# Shaping a nanobody against a class I methyltransferase

The target is a class I SAM-dependent methyltransferase from Gammaproteobacteria, possibly one domain of a larger protein. The site is mostly helical, with aromatic and small nonpolar side chains set among acidic and polar ones.

Target sequence: MAQQTNVAKFFEQWEIYQSVIVNNYMFHSEIVDIVTNEIDRFESLSILDLGCGDAYVVGKSITGDKKVDYHGVDISNASLQFARENLQGINGAATLINNDFVAELENIHRAFDIIISGYTLHHLEAEDKKRFFSSVAGVLAERGVFIFYDIEKEPKETPADFNERCCNIVANRWVSLGKKGTENTTTHMKESDKPETEAFHREGMKKAGLSAIRKVFRDKDDRYSVYIAERN

Starting binder, a 120-residue nanobody: DVQLVESGGGLVQAGGSLGLSCAASGTISKYNAMGWYRQAPGKQREMVATSIGSGLLEYADSAKGRFTISRDNAKNTVYLQMNSLKPEDTAVYYCNYLGITETGKIAEYWGQGTQVTVSS

This is the structural model for those sequences.
């Protein structure tokens, strides 16, 4: 199926993404709980969601009558249409921006109570990751929090070792993807994922002026981490 | 399963206008795209216009500026307004539905097609 159109190519990638969500392969259920707990600390708030996709995590995390000023940034206009659907009915406003999130972050001249970046940073080179953390700190409100989740390798692993270990887990345990989905996913990981260590992430956030850095989740196979950090 | 019912085709003079509609029924997924393709005699089927979710619109170059796709999500219905029609727009127009099932898999459905004939 889907051999010829941009819509069909998008849906092939979307199928993989939805399978990951439905089967909790990347722990979105736990991430939603963490984000919900942080949102619940505010009566009203502004949220910047960098690389938001369809806004699944934030859309599931807003409960009750909280007044939310949501800003989502993603390079995929198609994903943002689904984000609009997922954010219908929030108490407040949703602004969806079709742009590269690194570029958009540098153009923002206001502060946000919660800034979220999930499963997007691992595509950047190391120096761009460091600059990203600095840009985040620059738009975080005085008492705001940054929620960051991504792949994270062990210190003794090379990036190639980590990527191969993760690919073996995909091949052996992500059975819902099927053969083609598994091949597409593992090829992408080997070609594109640039994992870093906990030390790299902590130092990058600390140098950016973020503090109270807490790792609040690590999966049982040492692949994914969730951090919460605050502005100094 | 999803069923697609197309209507609105017919014969029209060059320069005229025609509106197509396609209503989807059955198990409609949360994440879907609906759109229009066409197949002229002796040609391969080609995309004309597509709507993803509630508002992303994509048009073939041949349709830009003349055709407008729109969607009524409450009725799960997609429309194609075709203005300034040309004889080369003569084709069978097909409604297409792509969706993601609750198990995370792609499901694709096609309508039976409706003939549009543009006379010179």
């Amino acid at each position: 199926m889907a051999q010829q159109t941009n819509v069909a190519k998008f849906f092939e990638q979307w199928e993989i993404y939805q399978s990951v969500i439905v089967n909790n392969y990347m722990f979105h259920s736990e991430i939603v709980d963490i984000v919900t707990n942080e949102i619940d600390r505010f009566e009203s708030l502004s949220i910047l969601d960098l690389g938001c996709g369809d806004a699944y995590v934030v859309g599931k995390s807003i409960t009750g009558d909280k007044k939310v000023d949501y800003h989502g940034v993603d390079i995929s206009n198609a994903s943002l249409q689904f984000a609009r659907e997922n954010l219908q009915g929030i108490n407040g406003a949703a602004t969806l921006i079709n742009n590269d999130f690194v570029a958009e972050l540098e153009n923002i001249h206001r502060a946000f109570d919660i800034i979220i970046s999930g499963y997007t940073l691992h595509h950047l080179e190391a120096e761009d990751k460091k600059r990203f953390f600095s840009s985040v700190a620059g738009v975080l409100a005085e008492r705001g929090v940054f929620i960051f989740y991504d792949i994270e390798k062990e210190p003794k692993e090379t990036p190639a070792d980590f990527n191969e270990r993760c690919c073996n887990i995909v091949a052996n345990r992500w059975v819902s993807l099927g053969k083609k989905g598994t091949e597409n996913t593992t090829t992408h990981m080997k070609e594109s994922d640039k994992p870093e260590t906990e030390a790299f992430h902590r130092e990058g956030m600390k140098k950016a002026g973020l503090s109270a850095i807490r790792k609040v989740f690590r999966d049982k196979d040492d692949r994914y981490s969730v951090y919460i950090a605050e502005r100094n | 399963d999803v069923q697609l019912v197309e209507s609105g085709g017919g014969l029209v003079q060059a320069g005229g206008s025609l509106g197509l509609s396609c209503a989807a029924s059955g198990t409609i997924s949360k994440y879907n795209a609906m759109g229009w393709y066409r197949q002229a005699p002796g040609k391969q089927r080609e995309m004309v216009a597509t709507s993803i979710g509630s508002g992303l619109l994509e048009y073939a170059d041949s349709a830009k500026g003349r055709f407008t796709i729109s969607r009524d999500n409450a009725k799960n219905t997609v429309y194609l307004q075709m203005n300034s029609l040309k004889p080369e727009d003569t084709a069978v127009y097909y409604c297409n539905y792509l969706g993601i099932t609750e198990t995370g898999k792609i499901a694709e459905y096609w309508g039976q097609g409706t003939q549009v004939t543009v006379s010179s």

All structures and changes in binding here come from computation, not experiment. Numbering runs sequentially along each chain and follows no antibody scheme. Every substitution is made in the binder, and each mutant is compared with the parent, meaning the best design so far.

## CDR2 and CDR3

Binder Ile52, in CDR2, rests against target Val7, Ala78 and Phe82. Is the nanobody a worse binder after Ile52 to Pro?

Yes, it is predicted to bind far worse, so Ile52 stays. The mutant has no reliable placement on the target. Proline may both distort the backbone and remove useful nonpolar bulk.

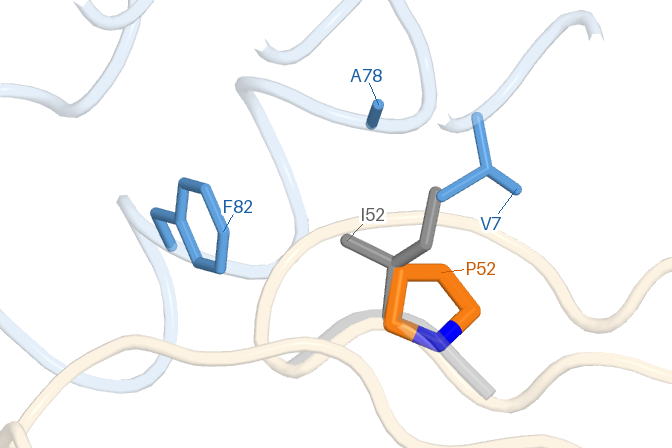
Ile52 to Pro, laid onto the parent's pose, with the old side chain gray, the new one orange, and target Val7, Ala78 and Phe82 blue. Throughout, dashed lines are the polar contacts of just the one model drawn; the description keeps to bonds found in a majority of the models.

Binder Glu108, in CDR3, only grazes target Met1. Is there reason to worry about Glu108 to Asp?

No, predicted binding is about the same, and the parent stands. Aspartate finds no steady partner, though binder Leu98 gains contact with target Val7. This position probably lies too far out for shortening to matter.

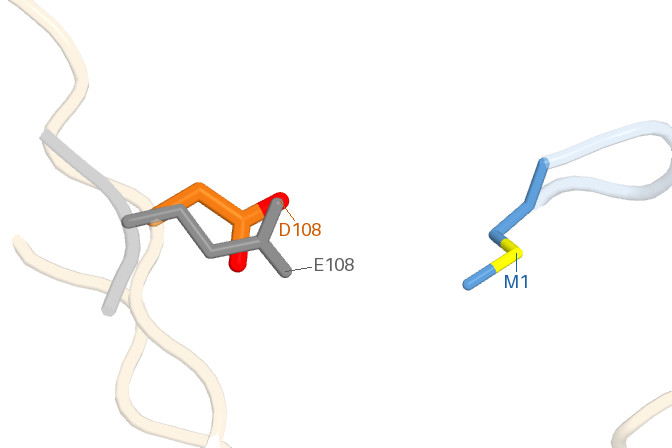
Glu108 to Asp beside target Met1.

Binder Thr103, in CDR3, brushes target Ser19. Does Thr103 to Ser leave binding increased, decreased or unchanged?

Essentially unchanged in the prediction, so threonine remains. Serine just reaches target Val22, and the lost methyl group apparently contributes little.

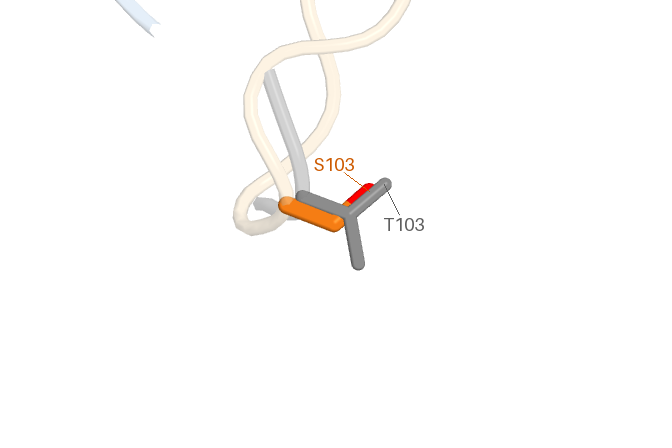
Thr103 to Ser, with no target residue close enough to draw.

Binder Ile106, in CDR3, lies against target Phe11, Glu12 and Glu15, and its backbone hydrogen-bonds to that last residue. Does Ile106 to Phe raise binding?

It doesn't; computed binding is flat, and the parent is kept. Phenylalanine retains these contacts except target Glu12, while binder Tyr37, Met47 and Leu98 pick up target Gln4, Gln3 and Val7, respectively. Extra contacts need not add up to a better design.

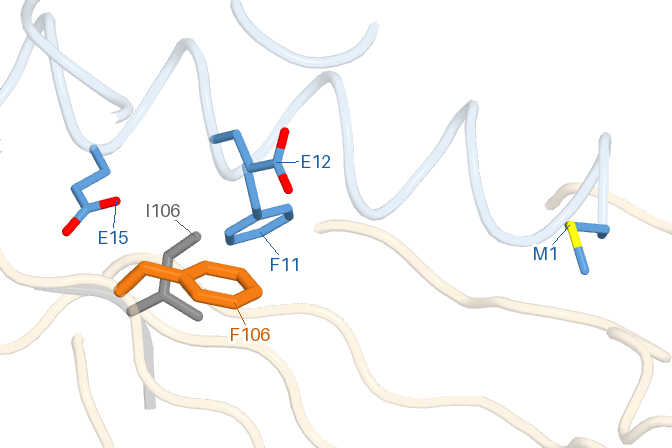
Ile106 to Phe with target Met1, Phe11, Glu12 and Glu15.

## CDR1 and the aromatic patch

Binder Asn32 makes only glancing contact with target Phe11 and Phe82. In what direction, if any, does Asn32 to Met move binding?

Steeply downward, by prediction, and the mutant is dropped. No dependable pose emerges. The light contacts of asparagine do not explain so large a loss, though it may help shape the loop.

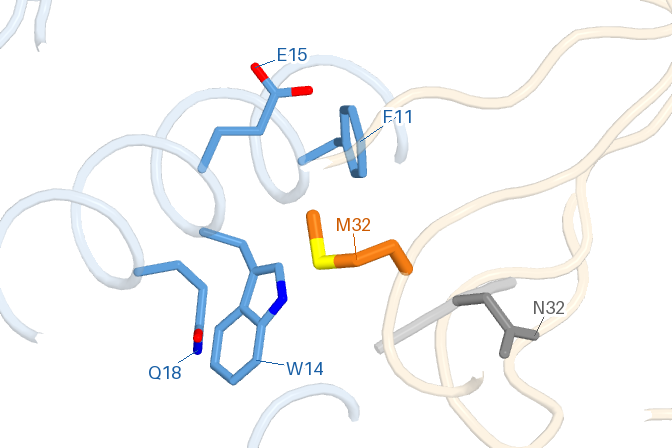
Asn32 to Met with target Phe11, Trp14, Glu15 and Gln18.

Binder Tyr31 nestles against target Trp14, Gln18 and Phe82 and hydrogen-bonds to target Asp54 and Asn86. Does Tyr31 to Trp make a worse binder than the parent?

Yes, modelled binding is worse, so tyrosine stays. The mutant cannot be placed with confidence. Tryptophan is larger and lacks the hydroxyl, which probably suits it less to a spot offering both aromatic packing and polar partners.

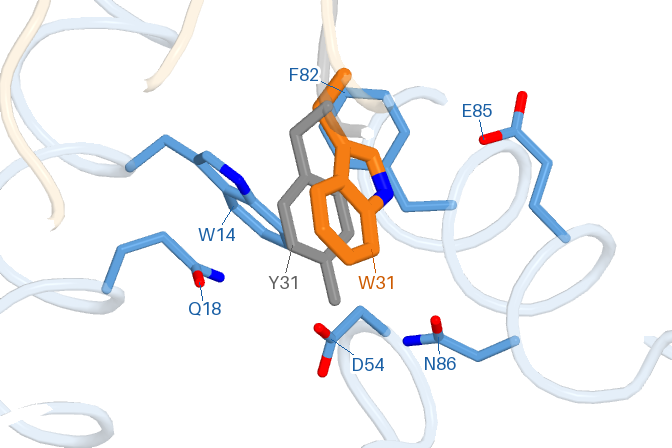
Tyr31 to Trp among target Trp14, Gln18, Asp54, Phe82, Glu85 and Asn86.

## The helices bearing target Ala78 and Glu15

Binder Leu56, in CDR2, leans on target Ala78. Should we worry that Leu56 to Val might wreck binding?

No, it is expected to enhance it, and this mutant becomes the parent. The Val56 backbone hydrogen-bonds to target Asn77. Binder Ile52 trades target Val7 for Gln81, and binder Leu57 takes up the Val7 contact. Meanwhile, binder Tyr31 loses its bond to target Asn86, and binder Ile100 its contact with target Gln18. The shorter side chain may let CDR2 settle more favorably against the helix.

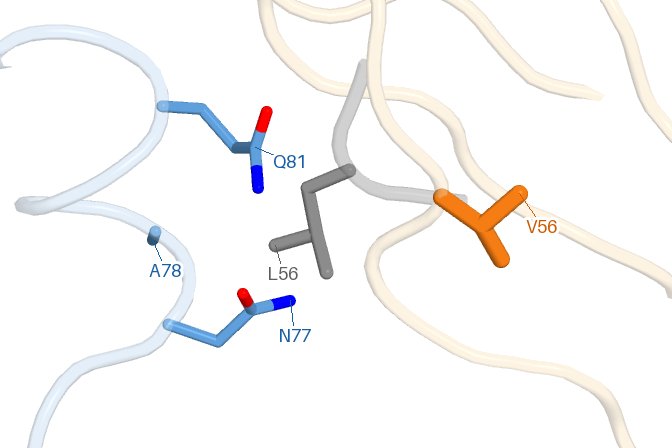
Leu56 to Val beside target Asn77, Ala78 and Gln81.

In this parent, binder Lys105 in CDR3 just reaches target Glu15. Is binding increased, decreased or unchanged by Lys105 to Arg?

Increased, according to the prediction, and Arg105 is carried forward. It forms a salt bridge with target Glu15, plausibly because its longer reach and broad charged group meet the carboxylate more easily.

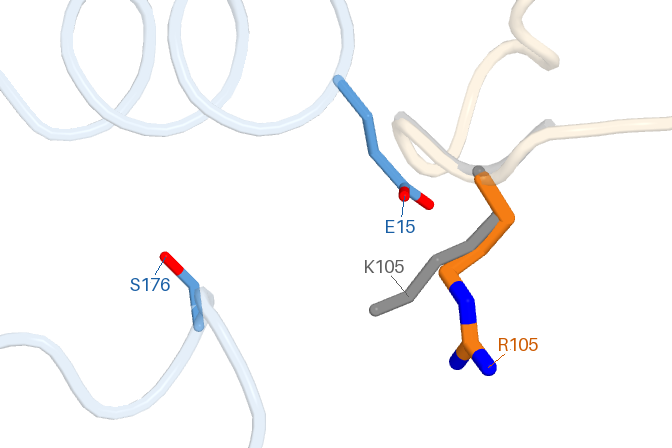
Lys105 to Arg with target Glu15 and Ser176.

Neighboring binder Gly104 skims target Glu15. Does Gly104 to Ala raise binding?

It does in the model, so Ala104 joins Val56 and Arg105 in the parent. Alanine sits against target Gln18 and Ser19. Its methyl group likely fills a small gap and may also steady the loop.

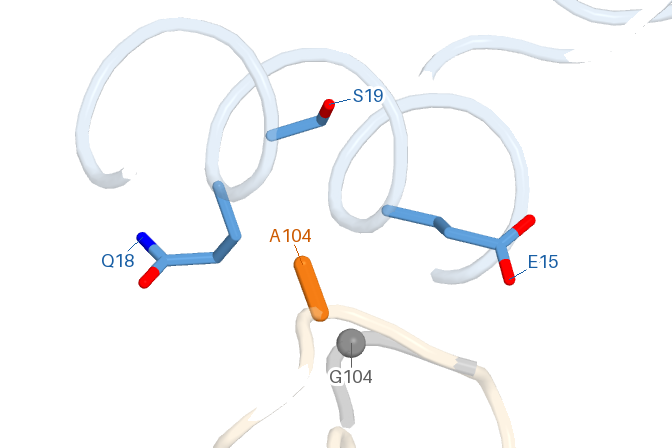
Gly104 to Ala with target Glu15, Gln18 and Ser19.

## Around target Phe11

Binder Ile100, in CDR3, contacts target Phe11, Glu15 and Gln18 in the current parent. Which way, if any, does Ile100 to Trp shift binding?

Sharply downward in the computation, so isoleucine is retained. Tryptophan keeps those partners and adds target Trp14, but binder Tyr31 and Ala104 both lose target Gln18, and the tyrosine loses its bond to target Asp54. The large ring seems to crowd its neighbors out of place.

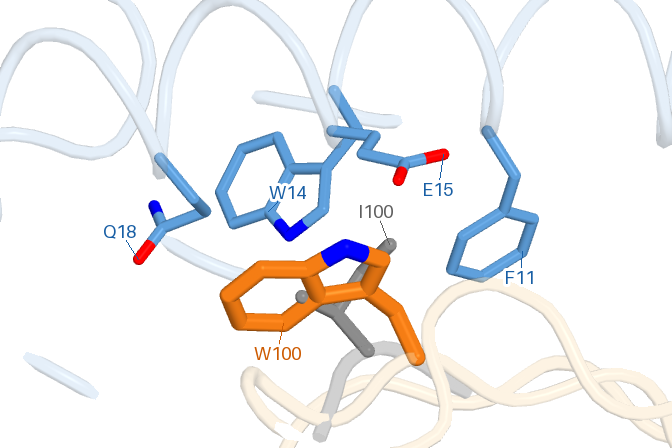
Ile100 to Trp against target Phe11, Trp14, Glu15 and Gln18.

Binder Ile52 now touches target Phe10, Phe11, Ala78, Gln81 and Phe82. Is binding worse after Ile52 to Leu?

Yes, it is predicted to be far worse, and the parent stands. The nanobody takes a different pose, with leucine against target Asn23 and Asn24. The two side chains are isomers, so the original patch apparently selects for shape as well as nonpolar character.

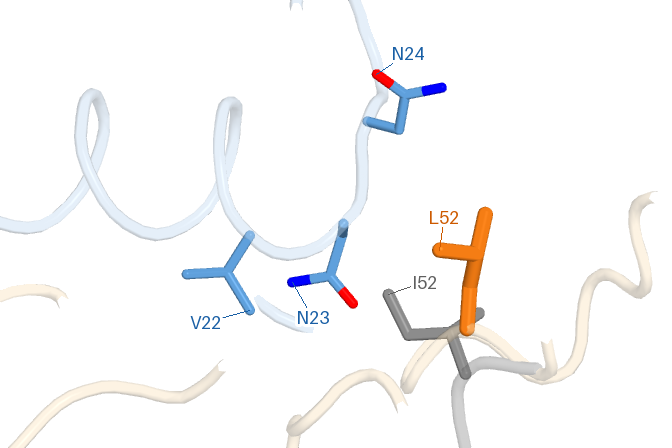
Ile52 to Leu, with the parent laid onto the mutant's pose, near target Val22, Asn23 and Asn24.

Binder Ala33, in CDR1, sits against target Phe11. Is Ala33 to Gln a cause for concern?

Yes, binding is predicted to worsen greatly, so alanine stays. No trustworthy pose is found. A long polar side chain probably cannot fit where a methyl group meets the aromatic ring.

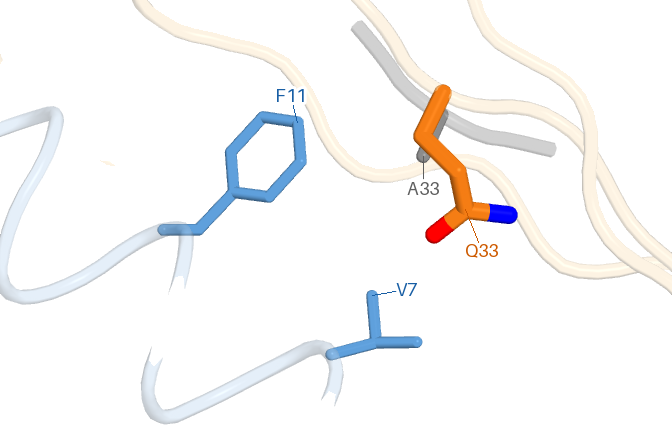
Ala33 to Gln beside target Val7 and Phe11.

## Polar and nonpolar contacts of CDR2 and CDR3

Binder Ser54, in CDR2, lightly touches target Gln81 and Glu85. Does Ser54 to Arg increase binding, decrease it or leave it unchanged?

Predicted binding is about unchanged, and serine remains. Arginine forms a salt bridge with target Glu85, but the cost of shedding water and ordering a flexible side chain may cancel the benefit.

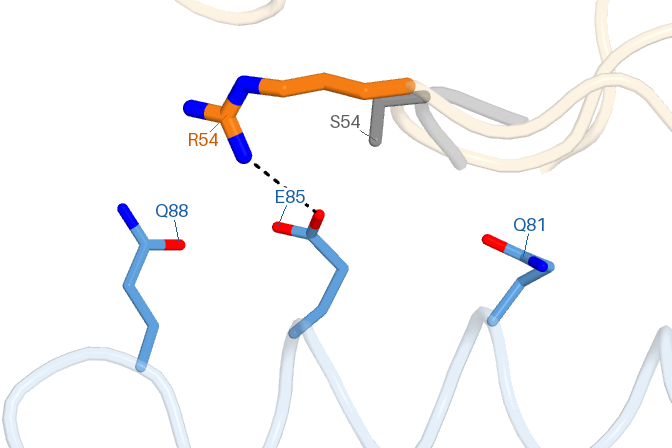
Ser54 to Arg with target Gln81, Glu85 and Gln88.

In the current parent's model, binder Arg105 only brushes target Glu15. Does Arg105 to Gly raise binding?

It doesn't; it lowers computed binding greatly, and arginine is kept. Glycine still grazes target Glu15, but binder Ile106 loses its backbone hydrogen bond to that residue. Glycine may loosen the loop while also removing a helpful positive charge.

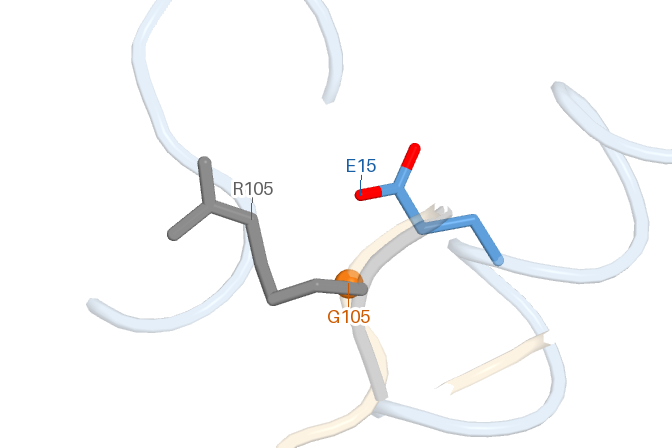
Arg105 to Gly beside target Glu15.

Binder Ile52 still lies among target Phe10, Phe11, Ala78, Gln81 and Phe82. In what direction, if any, does Ile52 to Asp move binding?

Far downward, by prediction, and the mutant is set aside. The pose changes: aspartate forms a salt bridge with target Arg202, contacts target Arg214 and Lys215, and hydrogen-bonds to the latter's backbone. Burying a charge in the original, largely nonpolar patch is probably too costly.

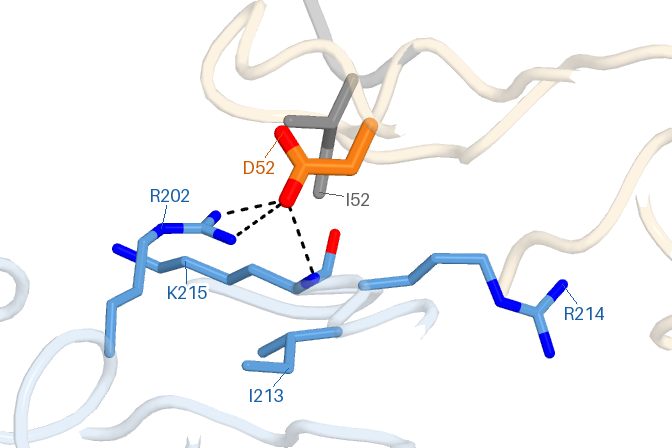
Ile52 to Asp, with the parent laid onto the mutant's pose, near target Arg202, Ile213, Arg214 and Lys215.

Binder Leu98, in CDR3, rests on target Val7 and Phe11. Does Leu98 to Phe give a worse binder than the parent?

No, it is expected to bind about the same, and leucine stays. Phenylalanine keeps both partners and adds target Ala8, while binder Ile52 loses target Phe11. Gain and loss may offset each other.

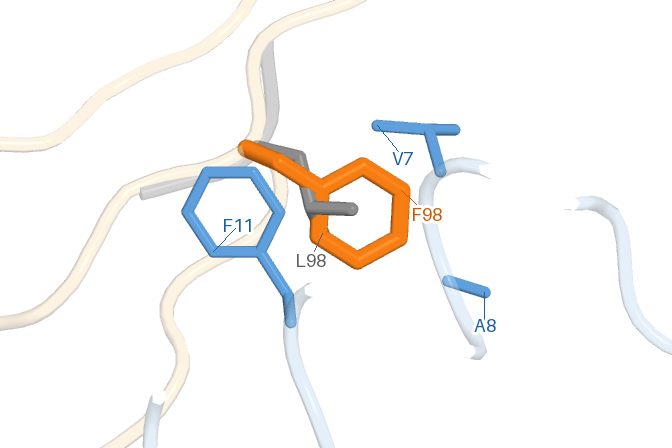
Leu98 to Phe with target Val7, Ala8 and Phe11.

Binder Ile106 still contacts target Phe11, Glu12 and Glu15, with its backbone bonded to the last. Should we fear for binding after Ile106 to Val?

No, it seems to leave predicted binding alone, and the parent is kept. Like phenylalanine, valine gives up target Glu12 but preserves the rest, suggesting that exact side-chain size matters little here.

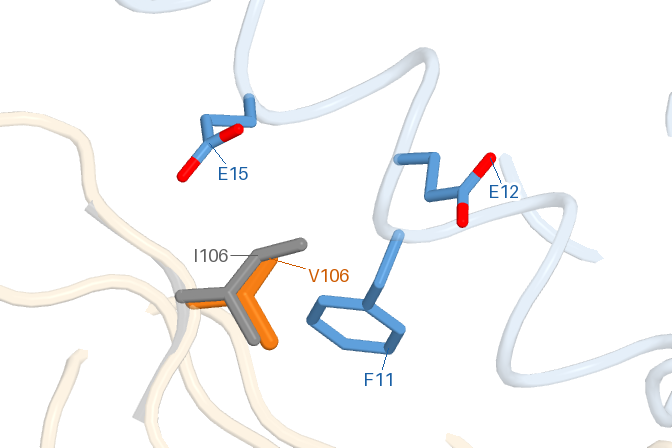
Ile106 to Val with target Phe11, Glu12 and Glu15.

## The whole interface

The best design combines Leu56 to Val, Gly104 to Ala and Lys105 to Arg. It is predicted to bind far better than the starting nanobody, and its interface is modelled with confidence.

Final sequence: DVQLVESGGGLVQAGGSLGLSCAASGTISKYNAMGWYRQAPGKQREMVATSIGSGVLEYADSAKGRFTISRDNAKNTVYLQMNSLKPEDTAVYYCNYLGITETARIAEYWGQGTQVTVSS

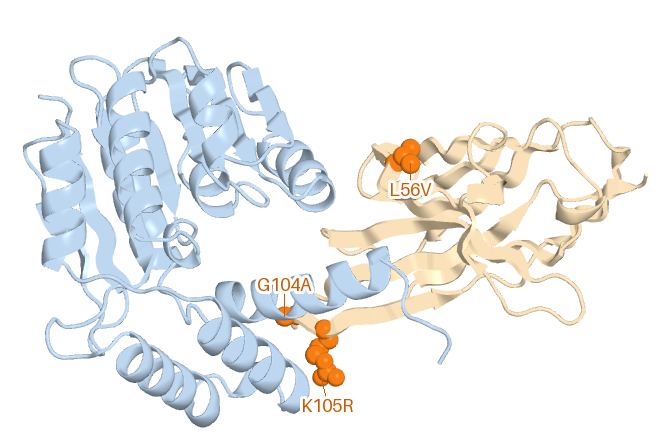
The final complex, with the target pale blue, the binder pale orange, and side chains that differ from the start as orange spheres.

The predictions favor a closely fitted nonpolar center over target Phe11 and Phe82. On the binder, that means isoleucine at 52 and 100, a small alanine at 33, and Tyr31 to combine ring packing with hydrogen bonds to target Asp54 and Asn86. Binder Asn32 is worth keeping despite its light contact, while positions 98 and 106 accept the other nonpolar side chains tried. Around this center, binder Lys30, Gly55, Glu58 and Asn73 hydrogen-bond to target Asn86, Gln81, Asn6 and Glu85, respectively, though no mutant tests them.

The predicted gains come from modest changes around the center: a shorter branched side chain at binder position 56, a methyl group at 104, and arginine at 105 near target Glu15. Neither the Val56 hydrogen bond nor the Arg105 salt bridge persists in the final model, so loop shape may matter as much as any single contact. The predictions argue against proline, aspartate or even leucine at binder position 52, against added bulk at 31, 32, 33 and 100, and against glycine at 105.